# Mutating a minibinder against a Flavonifractor protein-tyrosine-phosphatase

The target, a protein-tyrosine-phosphatase from Flavonifractor or possibly one domain of it: MTDSHTHILPGMDDGARDVETSLELLRMEREQGVDRVVFTPHFYREKEDVSSFLSRRCEALSRLEAAAAQLPARERVALPRWELGAEVAWMPNLADREELKDLCLGQSNYFLLELPFTPWRDQMISQLYELLGRGQFIPVIAHLDRYWDKQRKEQIEQLLHLGVPIQLSANILLKFFSRRKALQMIQQGQIFLLASDCHSLHHRPPNLGPAVKVVARKLGWRQARRLCRWAEDVSSKREEL

The starting binder, 65 residues long: GREYTPAEEELIRRAERASDEYKRIDALAERAKERGDDPAVVRRLQRKAVRAHRRMVRSAMAVPM

In silico complex, binder last:
């Protein structure tokens, strides 16, 4: 099982602050049956250019790999495998951004896209349509559940009708009052993957395993397997031939 | 899904109770942090939340698919 949305790389963003926290988050993932993670630190184009982000991401990964190499072999093999990506914040003219090639999940042409938390403009929808039409890079809409009470229903429906891949937060399936809507969207085939979006040990921890168990219990094993298989397809394409 | 045995239903109930307990403790920790409570108090609540989360994960993962 793959967790394709994590803030585990040390010191990159508001996620893990140090390598010890990173290693503990990876152990938590493995305890839940996650054997592969994609590191997706926030990328804000207004804060830094892509070359600076890639340098910082490389350095953070090297620190984590060095710390993992110091573990006994038994402990090292008990960690999930990992790949690199980014959580890309919305930016104007997204369809024209050549830097997206360096921000995709693993070796795929999919990237996580965080939409604005301000009211969506119709121009955003048309730019997403343009990006999909070019067929070079495929946005996966991060944590759509965080927009349910922030955006007009009509605009959420327009987004869904684009056929853009949707990620739901695993956490929403663990909340009694909100999981019904999440389960309905999964059952209707509107959800591409679940991911933890984990940030820390105590607040927003890894919870993909328990969330998948809820899907299996409520909607059956086939639905749960479908969501796990899509996450694997996104992050591991072509390298496994 | 499938039908669950009475023993499996008890495992499910344990997992749901553990999930609720984690959420309760996490909310306490977050409110204490937002109020600006003593950092030592906030850290104690955060450690309690980590332990509650680990119990929730173990209970959830014990439920058969």
């Amino acid at each position: 099982m793959t967790d394709s949305h994590t803030h585990i790389l040390p010191g990159m963003d508001d996620g893990a602050r140090d390598v010890e926290t990173s290693l503990e988050l990876l152990r938590m993932e493995r305890e839940q049956g996650v054997d592969r993670v994609v590191f997706t630190p926030h990328f804000y184009r207004e804060k830094e250019d892509v070359s600076s982000f890639l340098s910082r991401r490389c350095e953070a990964l090297s620190r984590l790999e060095a710390a993992a190499a110091q573990l006994p072999a038994r402990e090292r093999v008990a960690l999930p495998r990992w790949e690199l990506g980014a959580e890309v914040a919305w930016m104007p003219n997204l369809a024209d951004r050549e830097e997206l090639k360096d921000l995709c999940l693993g070796q795929s042409n999919y990237f996580l896209l965080e939409l604005p938390f301000t009211p969506w403009r119709d121009q955003m929808i048309s730019q997403l349509y343009e990006l999909l039409g070019r067929g070079q890079f495929i946005p996966v809409i991060a944590h759509l559940d965080r927009y349910w009470d922030k955006q007009r229903k009509e605009q959420i429906e327009q987004l869904l009708h684009l056929g853009v891949p949707i990620q739901l937060s695993a956490n929403i399936l663990l909340k009694f009052f909100s999981r019904r809507k999440a389960l309905q969207m999964i059952q209707q085939g509107q959800i591409f993957l679940l991911a933890s979006d984990c940030h820390s040990l105590h607040h927003r921890p890894p919870n993909l395993g328990p969330a998948v168990k809820v899907v299996a219990r409520k909607l059956g094993w086939r639905q749960a397997r479908r969501l796990c298989r899509w996450a694997e397809d996104v992050s591991s394409k072509r390298e496994e031939l | 899904g499938r039908e669950y045995t009475p023993a499996e239903e008890e495992l499910i109930r344990r997992a749901e109770r553990a999930s609720d307990e984690y959420k309760r403790i996490d909310a306490l920790a977050e409110r204490a942090k937002e109020r600006g409570d003593d950092p030592a108090v906030v850290r104690r609540l955060q450690r309690k939340a980590v332990r509650a989360h680990r119990r929730m994960v173990r209970s959830a993962m014990a439920v058969p698919m």

The site spans target helices carrying Glu24 to Gln32, Asn171 to Arg179 and Gly209 to Arg217, along with a loop from Leu201 to Asn207. The binder meets it with two helices and both ends of its chain. Every structure and mutation effect here is a computed prediction, not a measurement.

## 1. E30S

Binder Glu30, in helix 1, rests against target His203. What happens if it shrinks to serine?

The mutation is predicted to be very damaging, and no reliable binding mode emerges. Serine is probably too short to cover the histidine ring, and it also gives up the negative charge.

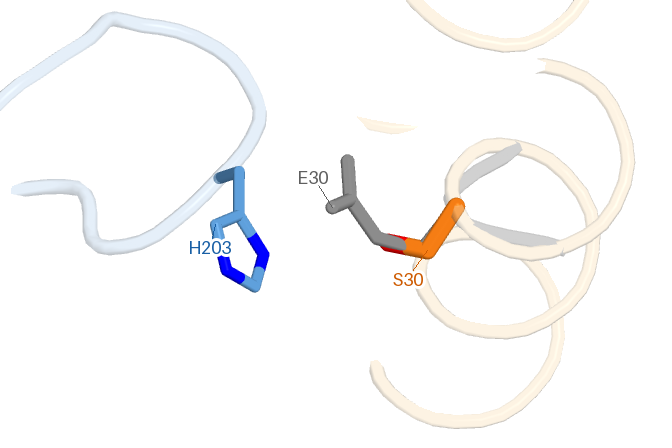
E30S overlaid on the earlier pose beside target His203, with the old side chain gray, the new one orange and target residues blue. In every panel, a dashed line is a polar contact in that particular model; the discussion ignores those that don't recur across predictions.

## 2. E16Q

Glu16, in binder helix 1, forms salt bridges with target Arg179 and Arg217. How does its neutral counterpart, glutamine, fare?

The predicted effect is positive, and this variant becomes the working design. Gln16 only grazes target Leu174 and Arg179, so the contacts do not explain the gain. One possibility is that the exposed salt bridges barely repay the cost of stripping water from the charges.

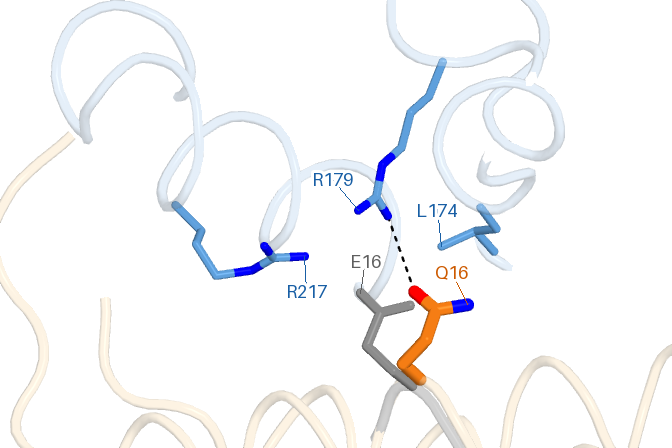
E16Q with target Leu174, Arg179 and Arg217.

## 3. Q16K/Q46L/P64M

Binder Gln16 lies lightly against target Leu174 and Arg179, Gln46 in helix 2 hydrogen-bonds to and packs against target His202, and Pro64 in the tail brushes target Lys213. What follows from changing all three?

The predicted effect is strongly negative, leaving the binder's placement uncertain. Lysine brings positive charge near an arginine, leucine cannot keep the hydrogen bond, and methionine loosens the backbone. This variant cannot separate those possible causes.

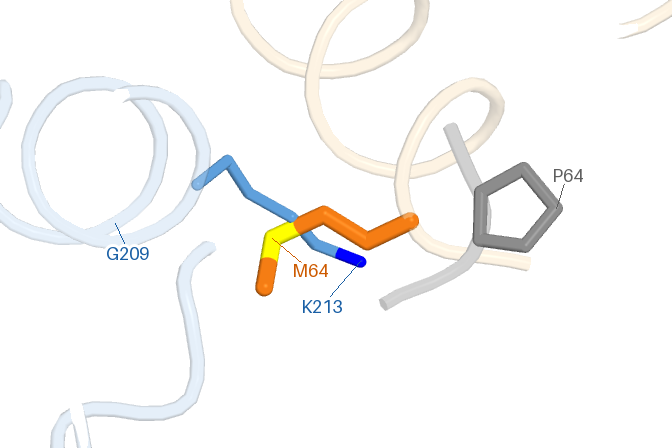
P64M overlaid on the earlier pose, with target Gly209 and Lys213.

## 4. A49D

Ala49, in binder helix 2, packs against target His202. What does aspartate do here?

It is predicted to be highly damaging, with no dependable model of the complex. A methyl group suits close quarters, whereas a carboxylate needs more room and polar partners. Aspartate is also a poorer helix former, which may add to the cost.

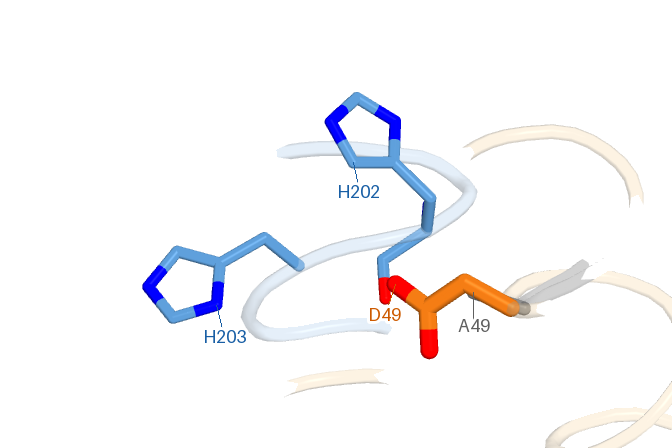
A49D overlaid on the earlier pose, with target His202 and His203.

## 5. P64K

The binder's Pro64 has only a glancing contact with target Lys213. How does lysine in its place affect the design?

The predicted effect is large and negative, and the binder has no clear position on the target. So faint a contact explains little. Proline may instead shape the tail, where binder Val63 and Met65 both engage the target.

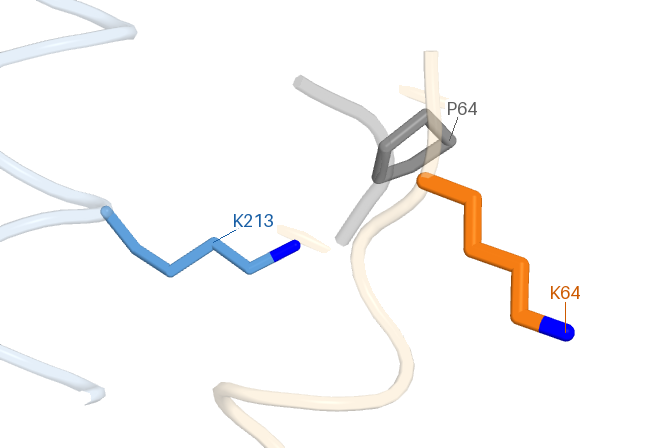
P64K overlaid on the earlier pose, with target Lys213.

## 6. V50E

Val50, in binder helix 2, sits against target Leu201 and His202. What comes of substituting glutamate?

This is predicted to be severely damaging, and no trustworthy arrangement is found. Valine offers compact, nonpolar surface to the target's leucine. Glutamate would probably bury a charge there without compensation.

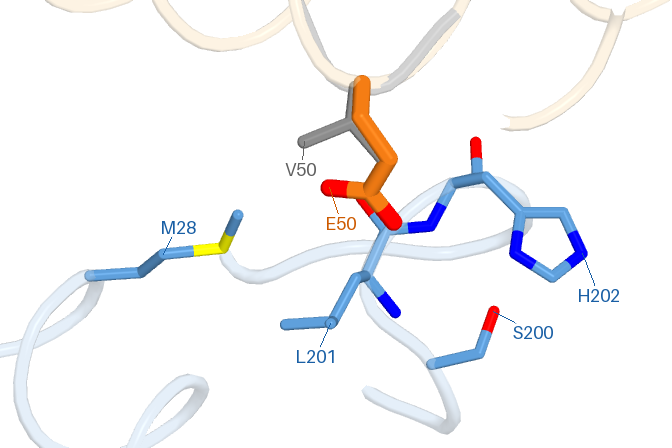
V50E overlaid on the earlier pose, with target Met28, Ser200, Leu201 and His202.

## 7. H53I

His53, in binder helix 2, packs against target Met28 and Pro205 and hydrogen-bonds to the backbone of Pro206. How does isoleucine compare?

The predicted effect is sharply negative, with the docking left unresolved. Histidine combines a flat ring for packing with nitrogens for hydrogen bonding. Isoleucine has neither, which likely explains the loss.

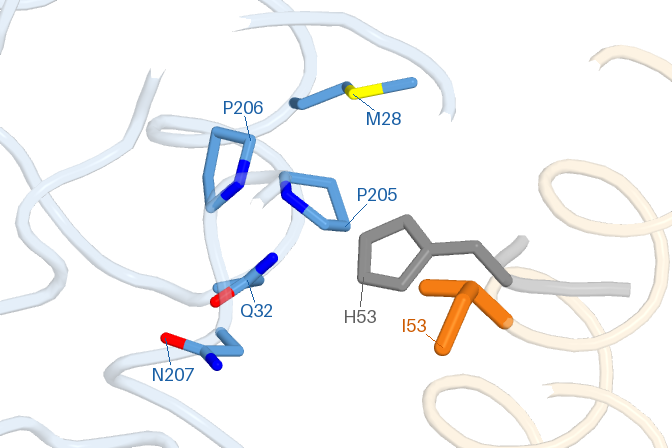
H53I overlaid on the earlier pose, with target Met28, Gln32, Pro205, Pro206 and Asn207.

## 8. Q46L

Binder Gln46 both packs against and hydrogen-bonds to target His202. What does leucine do as the only mutation?

It is predicted to be very damaging, again without a credible complex. Leucine is similar in size but has no amide, suggesting that the polar interaction matters. This mutation could by itself account for the result of variant 3.

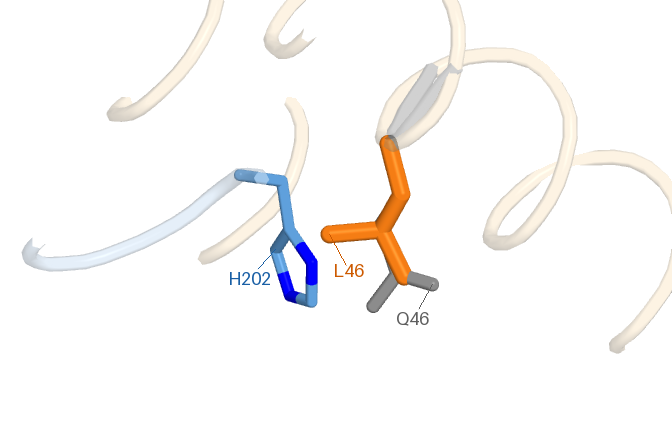
Q46L overlaid on the earlier pose, with target His202.

## 9. S19A/K23Y/M56L

In binder helix 1, Ser19 grazes target Leu174, and Lys23 grazes Leu174 and Lys175. In helix 2, Met56 packs against target Pro210. What is the joint effect of alanine, tyrosine and leucine?

The combination is predicted to be advantageous and becomes the working design, keeping Gln16. Ala19 still makes little contact, but Tyr23 packs against target Asn171, Leu174 and Lys175, while Leu56 reaches Leu174 as well as Pro210. Better nonpolar coverage of Leu174 from both helices is a plausible reason, though no single mutation can be credited.

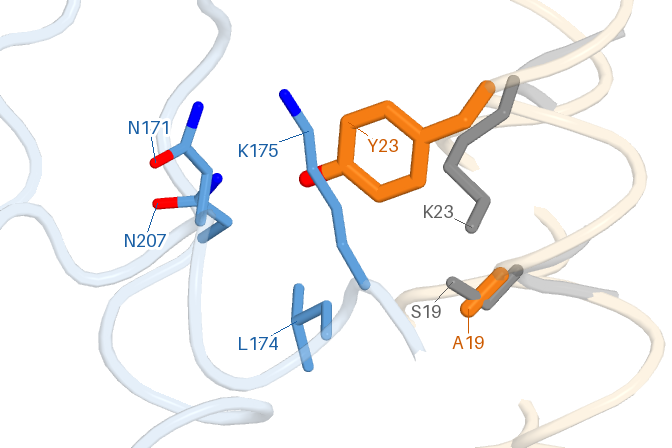
K23Y and S19A with target Asn171, Leu174, Lys175 and Asn207.

## 10. Y23M/D26E/H53F

Binder Tyr23 covers target Asn171, Leu174 and Lys175, and Asp26, also in helix 1, hydrogen-bonds to and packs against target His203. Binder His53 holds target Met28, Pro205 and Pro206. What happens when all three change?

The predicted effect is strongly negative, and the binder settles in a different orientation. Met23 now packs against target Arg217, Glu26 brushes it, and Phe53 meets target Met1, Val212 and Lys213. Disturbing two hydrogen bonds to the target loop may release the original arrangement, but the mutations' shares are unknown.

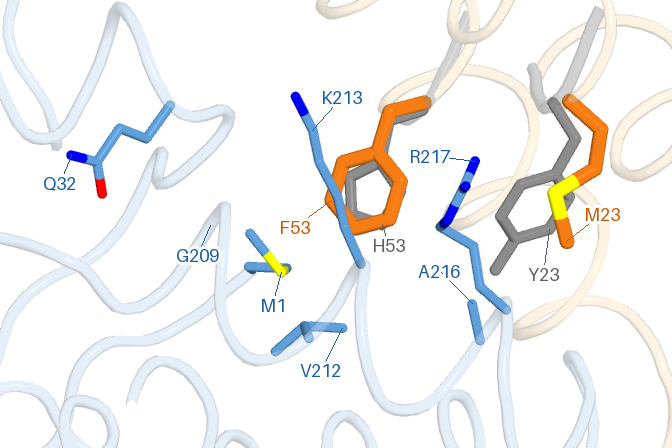
H53F and Y23M, with the earlier binder superimposed, near target Met1, Gln32, Gly209, Val212, Lys213, Ala216 and Arg217.

## 11. Y23F

Binder Tyr23 lies against target Asn171, Leu174 and Lys175. What does removing its hydroxyl do?

The mutation is predicted to be tolerated, with essentially no change, and the working design keeps tyrosine. Phe23 packs against the same residues, so the ring appears to matter more than the hydroxyl. Elsewhere, binder Tyr22 and Ala49 gain packing against target His202, and binder His53 gains a hydrogen bond to target Asn207, without evident net benefit.

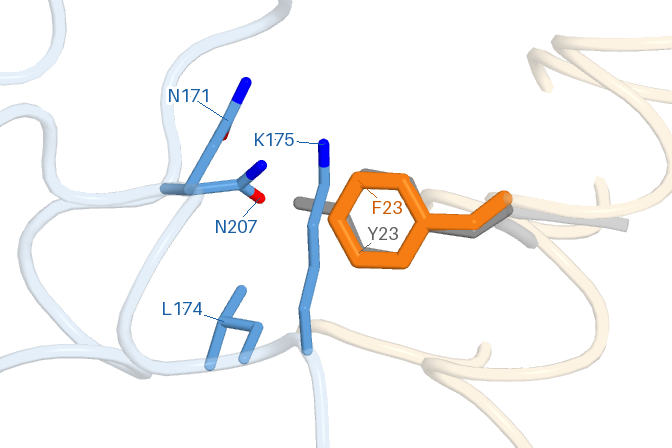
Y23F with target Asn171, Leu174, Lys175 and Asn207.

## 12. D26T/H53S/V63W

Binder Asp26 hydrogen-bonds to target His203, and binder His53 to the backbone of target Pro206. In the tail, Val63 bonds through its own backbone to target Lys213. How do threonine, serine and tryptophan fare?

Together they are predicted to be highly damaging, and the complex cannot be placed reliably. Threonine and serine remain polar but may not reach the same partners, and serine loses the ring's packing. Tryptophan could keep a backbone bond, yet its bulk may displace the tail.

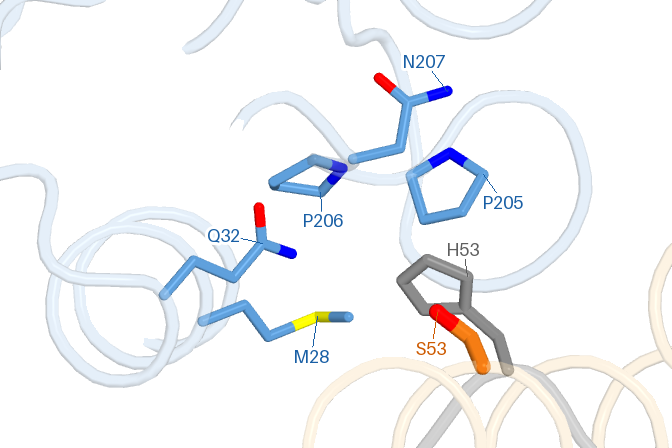
H53S with target Met28, Gln32, Pro205, Pro206 and Asn207.

## 13. I12K/H53D/L56Y

Ile12, in binder helix 1, packs against target Arg217. Binder His53 lies against target Met28 and Pro205, and binder Leu56 against target Leu174 and Pro210. What results from two new charges and a larger side chain?

The predicted effect is heavily negative, with no convincing binding mode. Lysine may repel the arginine, aspartate puts charge against nonpolar groups, and tyrosine may crowd the space leucine fills. Any of these could be responsible.

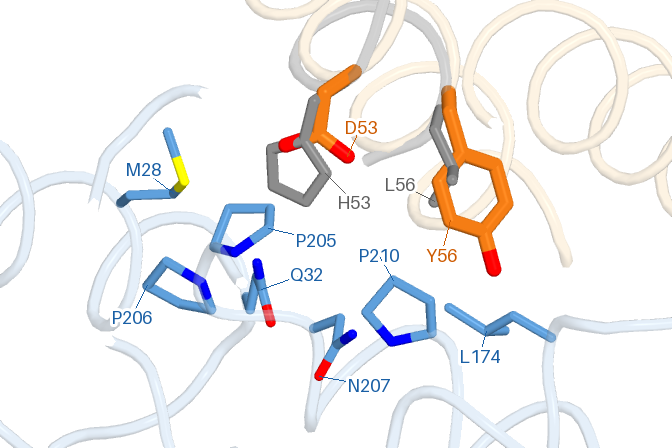
H53D and L56Y overlaid on the earlier pose, with target Met28, Gln32, Leu174, Pro205, Pro206, Asn207 and Pro210.

## 14. Q16R/E30D/H53F

In the current working design, binder Gln16 hydrogen-bonds to target Arg179. Binder Glu30 rests against target His203, and binder His53 contacts target Met28, Pro205 and Pro206. What do arginine, aspartate and phenylalanine bring?

This variant is predicted to be severely damaging, and its position is ill defined. Arginine would face a like charge, aspartate shortens the reach toward His203, and phenylalanine keeps a ring but loses the hydrogen bond. The last two explanations fit earlier results at those positions, though neither is isolated here.

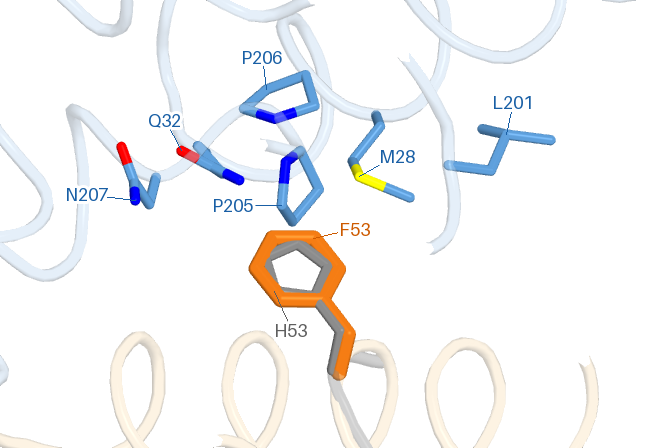
H53F overlaid on the earlier pose, with target Met28, Gln32, Leu201, Pro205, Pro206 and Asn207.

## 15. Y23R/D26E/V57A

Binder Tyr23 packs against target Asn171, Leu174 and Lys175, and binder Asp26 bonds to target His203. Val57, in helix 2, leans on target Gln32. How does the design respond to changing them together?

The predicted effect is large and negative, with no settled complex. Arginine puts positive charge beside Lys175, glutamate may overshoot the hydrogen bond, and alanine offers less packing surface. The loss cannot be assigned among them.

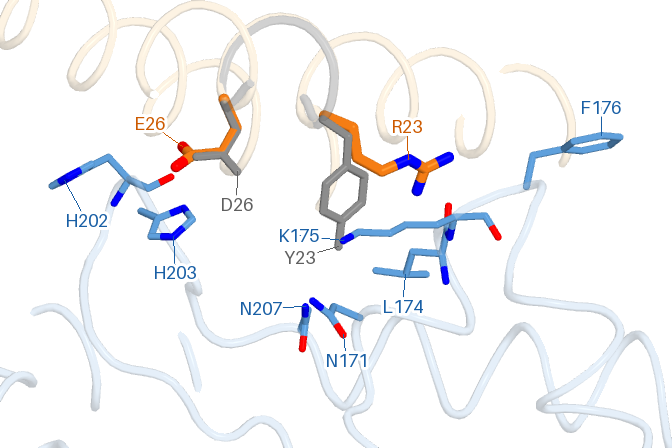
Y23R and D26E overlaid on the earlier pose, with target Asn171, Leu174, Lys175, Phe176, His202, His203 and Asn207.

## 16. P64A

Binder Pro64 makes only slight contact with target Lys213. What happens with small, uncharged alanine?

This too is predicted to be very damaging, leaving the binding mode uncertain. Since alanine and lysine both fare badly, added charge or bulk is unlikely to be the whole explanation. Loss of proline's backbone constraint fits both.

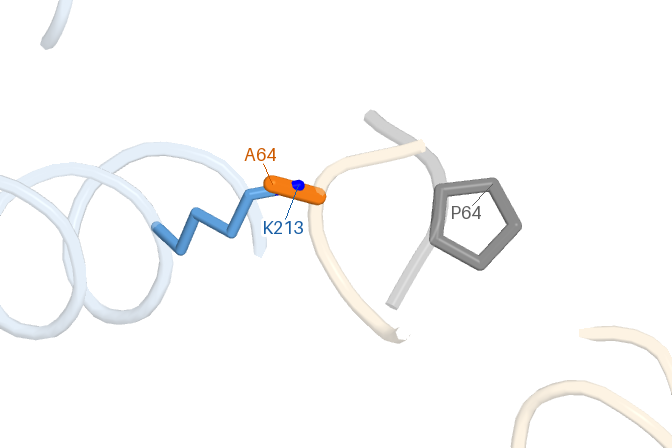
P64A overlaid on the earlier pose, with target Lys213.

## The resulting design

The best design is variant 9, carrying E16Q/S19A/K23Y/M56L. It is predicted to be far better than the start, with a confidently modelled interface.

Its sequence: GREYTPAEEELIRRAQRAADEYYRIDALAERAKERGDDPAVVRRLQRKAVRAHRRLVRSAMAVPM

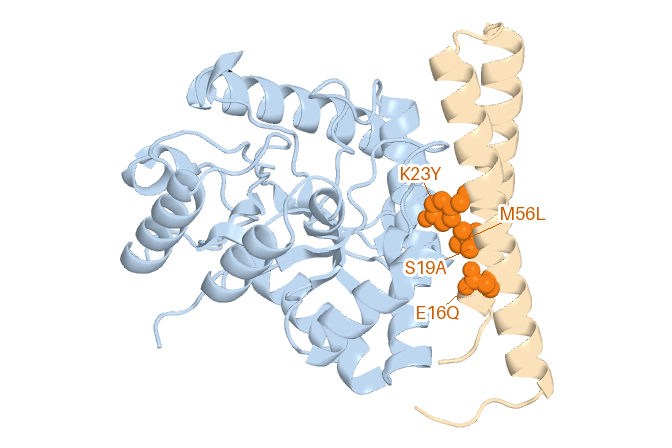
The final complex, with the target pale blue, the binder pale orange and the side chains that differ from the start as orange spheres.

## What this target wants

The predictions favor a close fit around the target loop from Leu201 to Pro206. On the binder, that means a hydrogen-bonding Gln46, a small Ala49, a nonpolar Val50, a long Glu30 and a His53 that both packs and bonds. Asp26 also appears worth keeping, although it is changed only alongside other residues.

Around target Leu174, they favor an aromatic ring at binder position 23, either tyrosine or phenylalanine, in a design that also has Ala19 and Leu56. Near target Arg179, neutral Gln16 is preferred to glutamate. Binder Tyr22 against the loop, Arg54 paired with target Glu24, and Ala60, Met61 and Met65 along the target's Gly209 to Ala216 stretch contribute modelled contacts but remain untested.

The predictions argue against acidic residues at binder positions 49 and 50, against shortening Glu30, and against replacing Gln46, His53 or Pro64, however little that proline touches. Positive charge at binder positions 12, 16 and 23 also looks unwise beside this target's arginines and lysines, though that evidence comes only from combined mutations.